# Substitutions in a nanobody against a Phnomibacter copper chaperone

Target, a copper chaperone from Phnomibacter: MKVLYSFLVLLLMTTAAQAQQPKQQRAEIKVPQATCEPCKQIIEQMAPKYVDGLIKINVIFKRGVVQVTWYPDRTNLEEIKTAIANAGFDADDVTANPDTYKKLPACCKKPEATPSPK

Starting nanobody, numbered sequentially along its chain: QVQLVESGGGLVQAGGSLRLSCAASGFIDRVWRMEWYRQAPGKEREGERLAFIDGHGTRYADSVKGRFTISRDNAKNTVYLQMNSLKPEDTAVYYCNVFVRPSRGYLKEYWGQGTQVTVSA

Predicted starting complex, target first:
């Protein structure tokens, strides 16, 4: 891990004390499609099937985000985003799988990208 | 366009061994993960992922750990499943499954047609 430059708070605690790889890592992923309870259920059920080492996944559909915790020696953030994308949801800049997207409930689809404006 | 062809299935007595192969044809690039999956007859919704291999190594389901070994030959685009100490409950159709990431984005998923493994008591 590169040591900061301007930033102080890290320097304050002697970042050297963190010489070893973190045991767990956390992140928040933007998933704008995750706007209803069914989206939460789909993401939390399907995304773990595509990755190993995912500890926790929690969709906060009121904010369109997914909170994740994982073991960094078994997976990484890009793989987790890819897993969410394979469930049919854009995850940050990773584009959703169009085949799974088509099968999503209407409340999980993009407003202007409705597959069939019927 | 990728096709997967499984081979090596058949009838074997309990305690025996089989080696399954899954060869990929066509253009295959940026393989994400190769895995073996089985489904017992008449239990289509109860299929089981047995083993997979990706950039982080190999992993196994508890039901087969120590008995089955997944491996791959990158030069041949082939994944193998060595199955030892077979039991009647291992009777199933065995499928290989390959995920590729052709560009940055989502995964494409390919399945083989399946190969029958029958373990007699």
């Amino acid at each position: 891990m590169k040591v900061l430059y301007s930033f102080l708070v890290l320097l304050l605690m002697t970042t050297a004390a963190q010489a070893q790889q973190p045991k767990q890592q956390r992140a928040e992923i933007k998933v704008p499609q995750a706007t209803c309870e069914p989206c939460k259920q789909i993401i939390e059920q399907m995304a773990p099937k595509y990755v190993d080492g995912l500890i926790k996944i929690n969709v906060i559909f009121k904010r369109g985000v997914v909170q994740v915790t994982w073991y960094p020696d078994r997976t990484n953030l890009e793989e987790i985003k890819t897993a969410i994308a394979n469930a049919g949801f854009d995850a940050d800049d990773v584009t959703a799988n169009p085949d799974t997207y088509k099968k999503l409930p209407a409340c999980c689809k993009k407003p202007e990208a409705t597959p069939s404006p019927k | 366009q990728v096709q997967l062809v499984e081979s090596g299935g058949g009838l074997v007595q309990a305690g025996g061994s089989l080696r399954l192969s899954c060869a990929a044809s066509g253009f295959i690039d940026r393989v994400w993960r190769m895995e073996w999956y089985r489904q017992a007859p008449g239990k289509e919704r109860e299929g089981e992922r047995l083993a997979f291999i990706d950039g982080h190594g190999t992993r196994y389901a508890d039901s087969v750990k120590g008995r089955f070994t997944i491996s791959r030959d990158n030069a041949k685009n082939t994944v193998y499943l060595q199955m030892n100490s077979l039991k009647p409950e291992d009777t199933a159709v065995y499928y290989c499954n390959v995920f590729v990431r052709p560009s940055r984005g989502y995964l494409k998923e390919y399945w083989g047609q399946g190969t029958q493994v029958t373990v007699s008591a």

Every structure and every change in binding described here is a computed prediction, not a measurement.

## 1. P102T

The binder's P102, in CDR3, has no stable contact with the target. Suppose it becomes threonine. Is that an upgrade for binding?

Prediction: Yes, an upgrade. T102 makes no stable contact either, so the interface does not explain the gain. Removing proline's ring may let the loop settle more comfortably. P102T becomes the current lead.

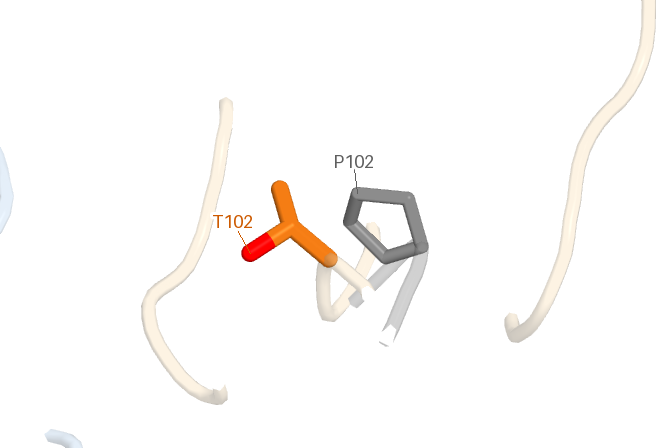
P102T, with no target residue near enough to draw; close-ups show the old side chain in gray, the new one in orange and target residues in blue. In every panel, a dashed line is a polar contact in that particular model; the discussion ignores those that don't recur across predictions.

## 2. V100D

The binder's V100, also in CDR3, does not engage the target. Does V100D undermine what the current lead does well?

Prediction: No, it keeps pace. The aspartate also stays clear of the target, which may be why its charge matters little. The lead retains valine.

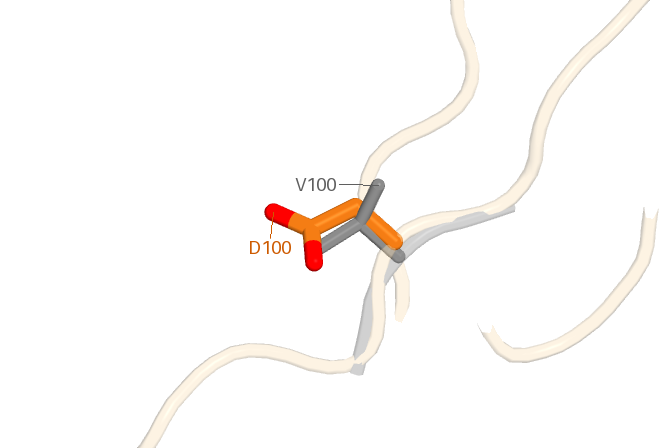
V100D, with no target residue in range.

## 3. Y106S

The binder's Y106, in CDR3, rests against target A96, N97 and P98. Does Y106S reduce the binder's hold?

Prediction: Yes, the hold is greatly reduced. The mutant has no reliable modelled pose. Serine keeps a hydroxyl but lacks the ring, which probably supplies the broad surface that covers this patch. Tyrosine stays.

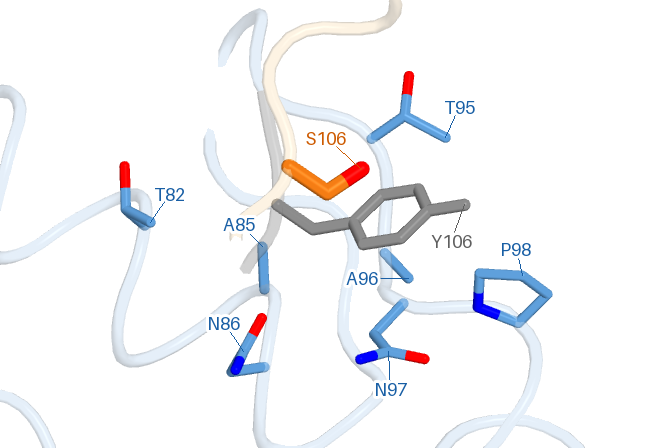
Y106S overlaid on the earlier pose, near target residues including A96, N97 and P98.

## 4. D54N

The binder's D54, in CDR2, makes no lasting target contact. Does the D54N mutant hold on more tightly?

Prediction: Seemingly yes. N54 still has no lasting contact, but binder R33 gains packing against target Y50. Asparagine is nearly the same shape as aspartate and is uncharged, so it may ease repulsion from nearby target D52. The current lead is now P102T/D54N.

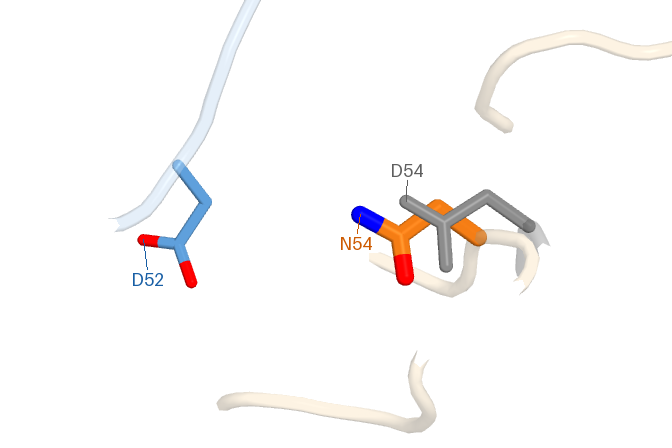
D54N beside target D52.

## 5. F99I

The binder's F99, in CDR3, lies against target Y50. Suppose isoleucine takes its place. Would binding improve?

Prediction: Yes, it improves. I99 still touches Y50, while binder R33 loses its hydrogen bond to that residue's backbone. These contacts do not account for the gain, though a compact hydrophobic side chain may fit against the tyrosine better than a second ring does. The current lead becomes P102T/D54N/F99I.

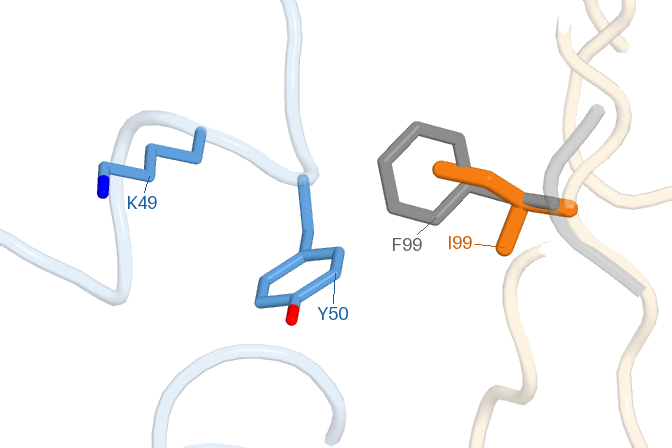
F99I with target K49 and Y50.

## 6. L107R

The binder's L107, in CDR3, nestles against target Y50, T82 and N86, and its backbone hydrogen-bonds to N86. Does L107R undermine the current lead?

Prediction: Yes, severely. No dependable pose emerges. Arginine probably suits the site poorly because it puts a long, charged side chain where leucine offers a short, nonpolar one. Leucine stays.

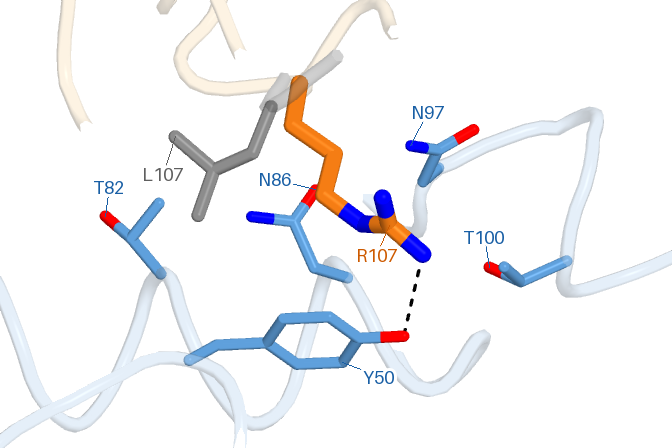
L107R with target residues including Y50, T82 and N86.

## 7. L107I

Isoleucine is an isomer of the leucine that touches target Y50, T82 and N86. Does L107I weaken the hold?

Prediction: Yes, by a wide margin. I107 still meets Y50 and N86, but loses T82 and the backbone hydrogen bond. Binder I99 also leaves Y50. That target tyrosine gains a hydrogen bond from binder R33 to its backbone, plus packing and a hydrogen bond from binder E109, evidently without making up the loss. Branching closer to the backbone may prevent the loop from seating as before. The lead is unchanged.

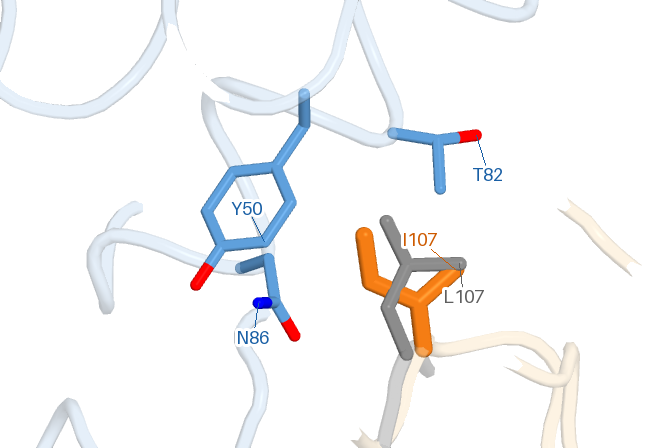
L107I with target Y50, T82 and N86.

## 8. L107V

Valine is one carbon smaller than binder L107, which reaches target Y50, T82 and N86. Does the L107V mutant grip more tightly?

Prediction: Seemingly not; its grip loosens sharply. V107 touches target T82, A85, N86 and N97, and forms a backbone-to-backbone hydrogen bond with target T95. The Y50 contact and the bond to N86 are gone. The shorter side chain appears to settle in a different, less favorable position, and is not adopted.

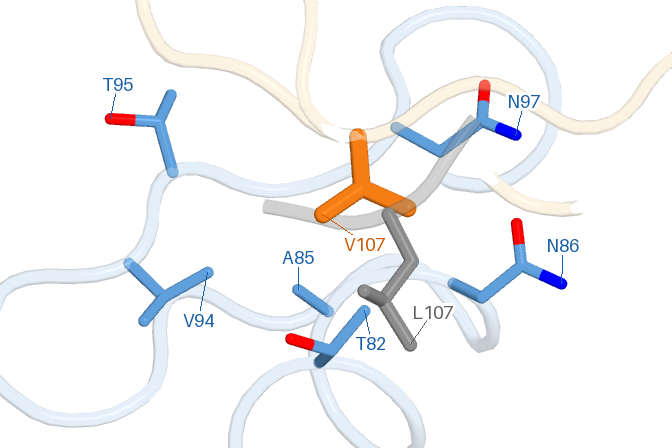
L107V with the earlier binder overlaid on the new pose, near target T82, A85, N86, V94, T95 and N97.

## 9. R101K

The binder's R101, in CDR3, only grazes target T82. Would swapping in lysine be an upgrade?

Prediction: No, more of a wash. K101 grazes T82 too, and binder Y106 gains a hydrogen bond to the backbone of target A96. Exchanging one long, positive side chain for another probably changes little at so marginal a contact. The lead keeps arginine.

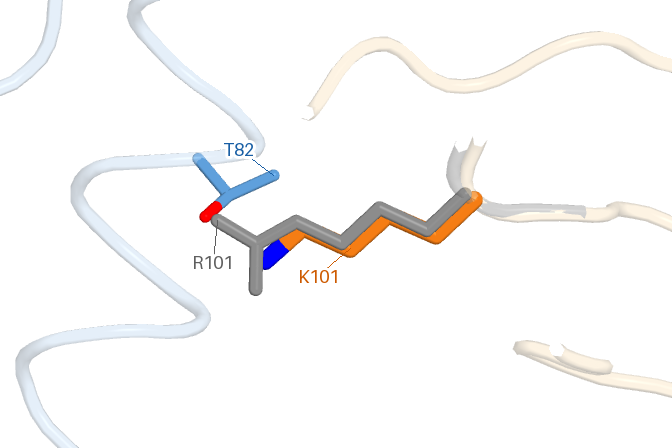
R101K beside target T82.

## 10. V100T

Threonine adds a hydroxyl to a shape much like that of binder V100, which has no regular target contact. Does V100T undermine the current lead?

Prediction: No, it holds level. T100 does not engage the target either. Together with V100D, this suggests that the position tolerates polarity because it lies outside the interface. Valine remains.

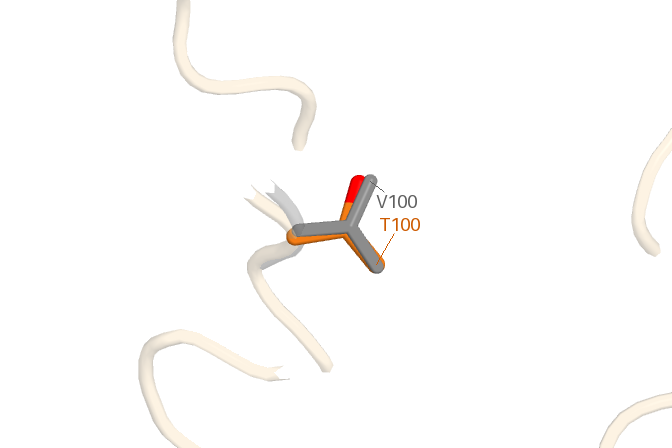
V100T, with no target residue close enough to show.

## 11. F52L

The binder's F52, in CDR2, leans on target D52. Does F52L reduce the hold?

Prediction: No, the hold is essentially unaffected. Leucine keeps the contact with D52, and binder Y106 picks up a hydrogen bond to the backbone of target A96. This spot seems to accept nonpolar bulk with or without a ring. The lead retains phenylalanine.

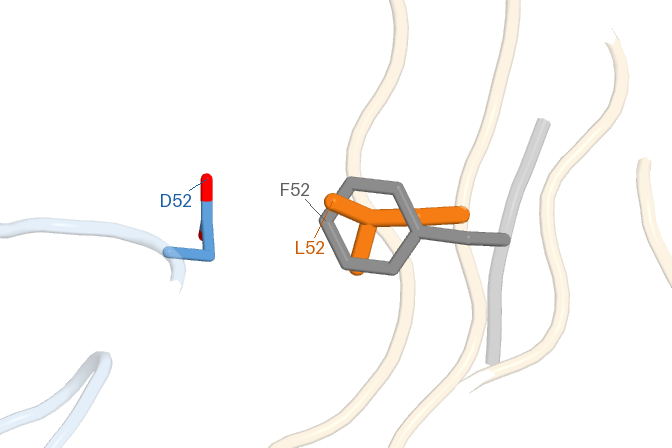
The binder's F52L beside target D52.

## 12. Y106R

In the current lead, binder Y106 covers target N97 and P98. Does the Y106R mutant hold on more tightly?

Prediction: Seemingly not; its grip is far looser. It cannot be placed on the target with confidence. Arginine is large where serine is small, yet neither substitutes for tyrosine. The likely requirement is a flat aromatic face, a common partner for proline. The lead is unchanged.

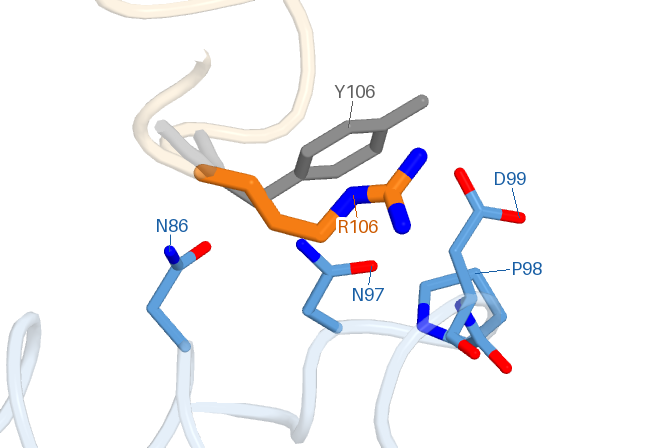
Y106R overlaid on the earlier pose, with target N86, N97, P98 and D99.

## 13. L107W

Suppose tryptophan replaces binder L107 against target Y50, T82 and N86. Is that an upgrade?

Prediction: No, a large downgrade. W107 keeps those neighbors and adds target E79 and A83, but its backbone bonds to target N97 instead of N86. Binder W32 loses both its contact with T82 and its hydrogen bond to the Y50 backbone. Binder R33 trades a bond to the backbone of target K49 for one to that of Y50. The bulky rings seem to gain contact by displacing other parts of the binder, and the lead keeps leucine.

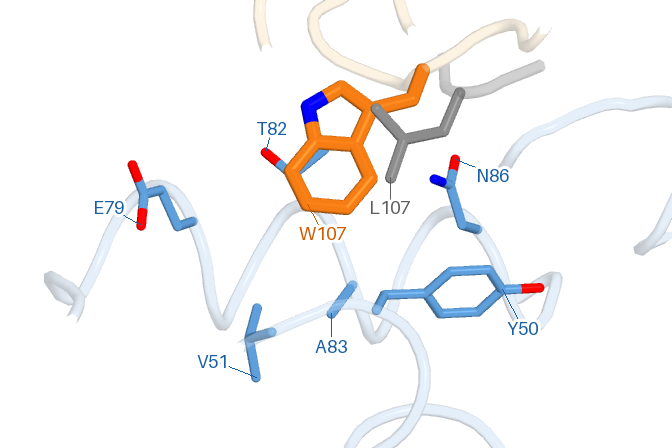
L107W with target Y50, V51, E79, T82, A83 and N86.

## 14. L107S

Serine is much smaller and more polar than binder L107, which sits among target Y50, T82 and N86. Does L107S undermine the current lead?

Prediction: Yes, badly. The mutant finds no convincing pose. Serine could in principle keep the backbone hydrogen bond, but it probably lacks the nonpolar bulk needed to anchor the loop there. It is not carried forward.

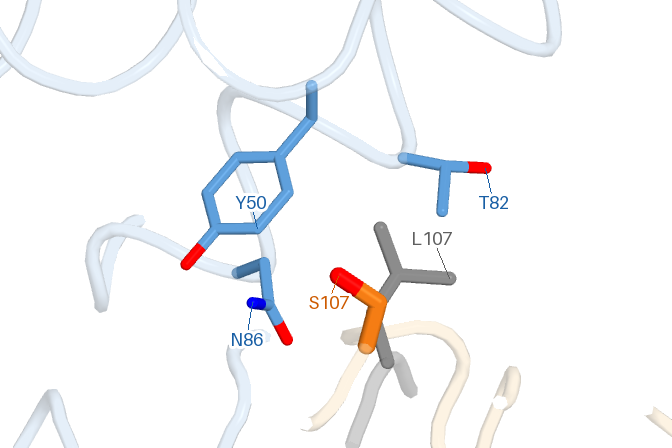
L107S overlaid on the earlier pose, with target Y50, T82 and N86.

## 15. I99K

The binder's I99 presses against target Y50. Does I99K weaken the hold?

Prediction: Yes, drastically. K99 still touches Y50, and the binder even adds contacts: R33 bonds to the Y50 backbone, R59 packs against target D52, and the L107 backbone bonds to target N97. These changes do not explain the drop. One possibility is the cost of sheltering a charge where phenylalanine and isoleucine are both uncharged, with the positive target K49 nearby. Isoleucine stays.

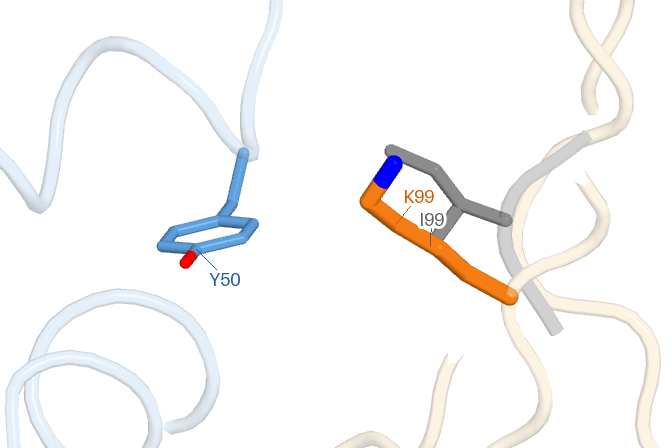
I99K beside target Y50.

## 16. L107Y

Tyrosine brings a ring and a hydroxyl to the place where binder L107 meets target Y50, T82 and N86. Does the L107Y mutant grip more tightly?

Prediction: Seemingly not; its grip slackens greatly. No trustworthy pose results. The long, rigid side chain is probably a poor match for the space leucine fills. The lead is unchanged.

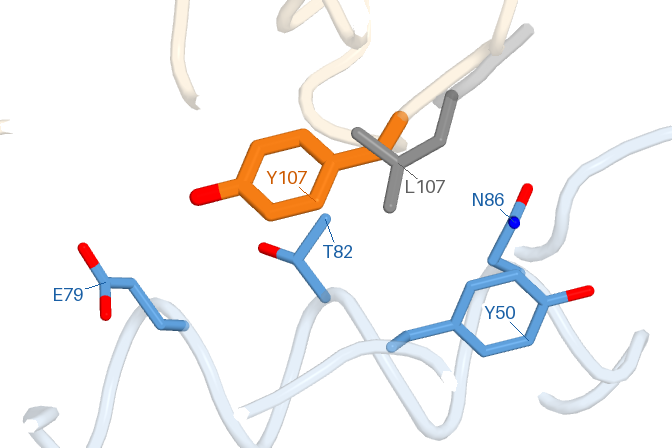
L107Y with target Y50, E79, T82 and N86.

## 17. L107F

Suppose phenylalanine, aromatic and wholly nonpolar, replaces binder L107 against target Y50, T82 and N86. Would that be an upgrade?

Prediction: No, a steep downgrade. F107 touches the same residues, but its backbone bonds to target N97 instead of N86. Binder W32 loses target T82, while binder R33 gains a bond to the Y50 backbone. The resemblance to L107W suggests that a ring shifts the loop, and that hydrophobicity alone is not enough. Leucine stays.

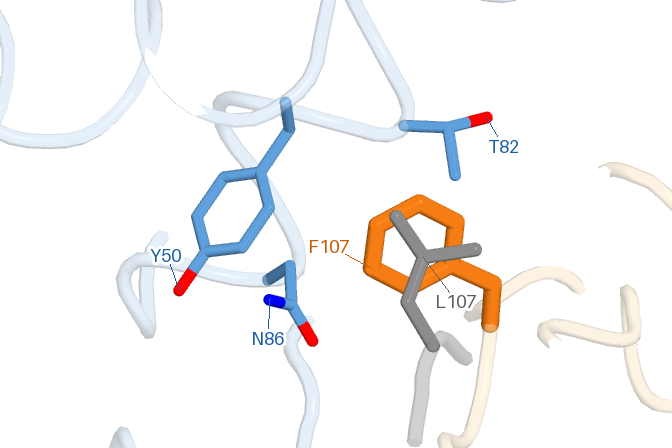
L107F with target Y50, T82 and N86.

## What this target wants from a binder

The best design is P102T/D54N/F99I. It has a confidently modelled interface and is predicted to bind far better than the starting nanobody.

Final sequence: QVQLVESGGGLVQAGGSLRLSCAASGFIDRVWRMEWYRQAPGKEREGERLAFINGHGTRYADSVKGRFTISRDNAKNTVYLQMNSLKPEDTAVYYCNVIVRTSRGYLKEYWGQGTQVTVSA

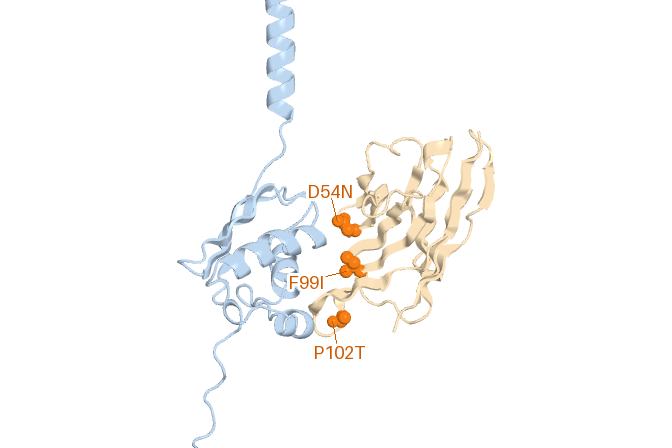
The final complex, with the target in pale blue, the binder in pale orange and the side chains that differ from the start as orange spheres.

The predictions favor an interface anchored by CDR3. Binder position 107 prefers leucine, which spans target Y50, T82 and N86 while bonding to N86 through its backbone. Every replacement tried is much worse, and all those with a reliable pose lose that bond. Position 106 favors tyrosine over target N97 and P98. Position 99 favors a hydrophobic side chain against target Y50, with isoleucine ahead of phenylalanine.

Other binder residues complete the modelled interface, though their needs are untested. W32 packs against target E79 and T82 and bonds to the Y50 backbone, and R33 bonds to the backbone of target K49. H56 touches target R74, T75 and E79, hydrogen-bonding to the last. R59 forms a salt bridge with target D52, despite lying against the like-charged R74.

Outside the direct contacts, the predictions favor neutral asparagine over aspartate at binder position 54, and threonine over proline at 102. Positions 52, 100 and 101 tolerate the substitutions tried. The changes to avoid are a positive charge at 99, 106 or 107, loss of the ring at 106, and any departure from leucine's size and branching at 107, even one that touches more of the target.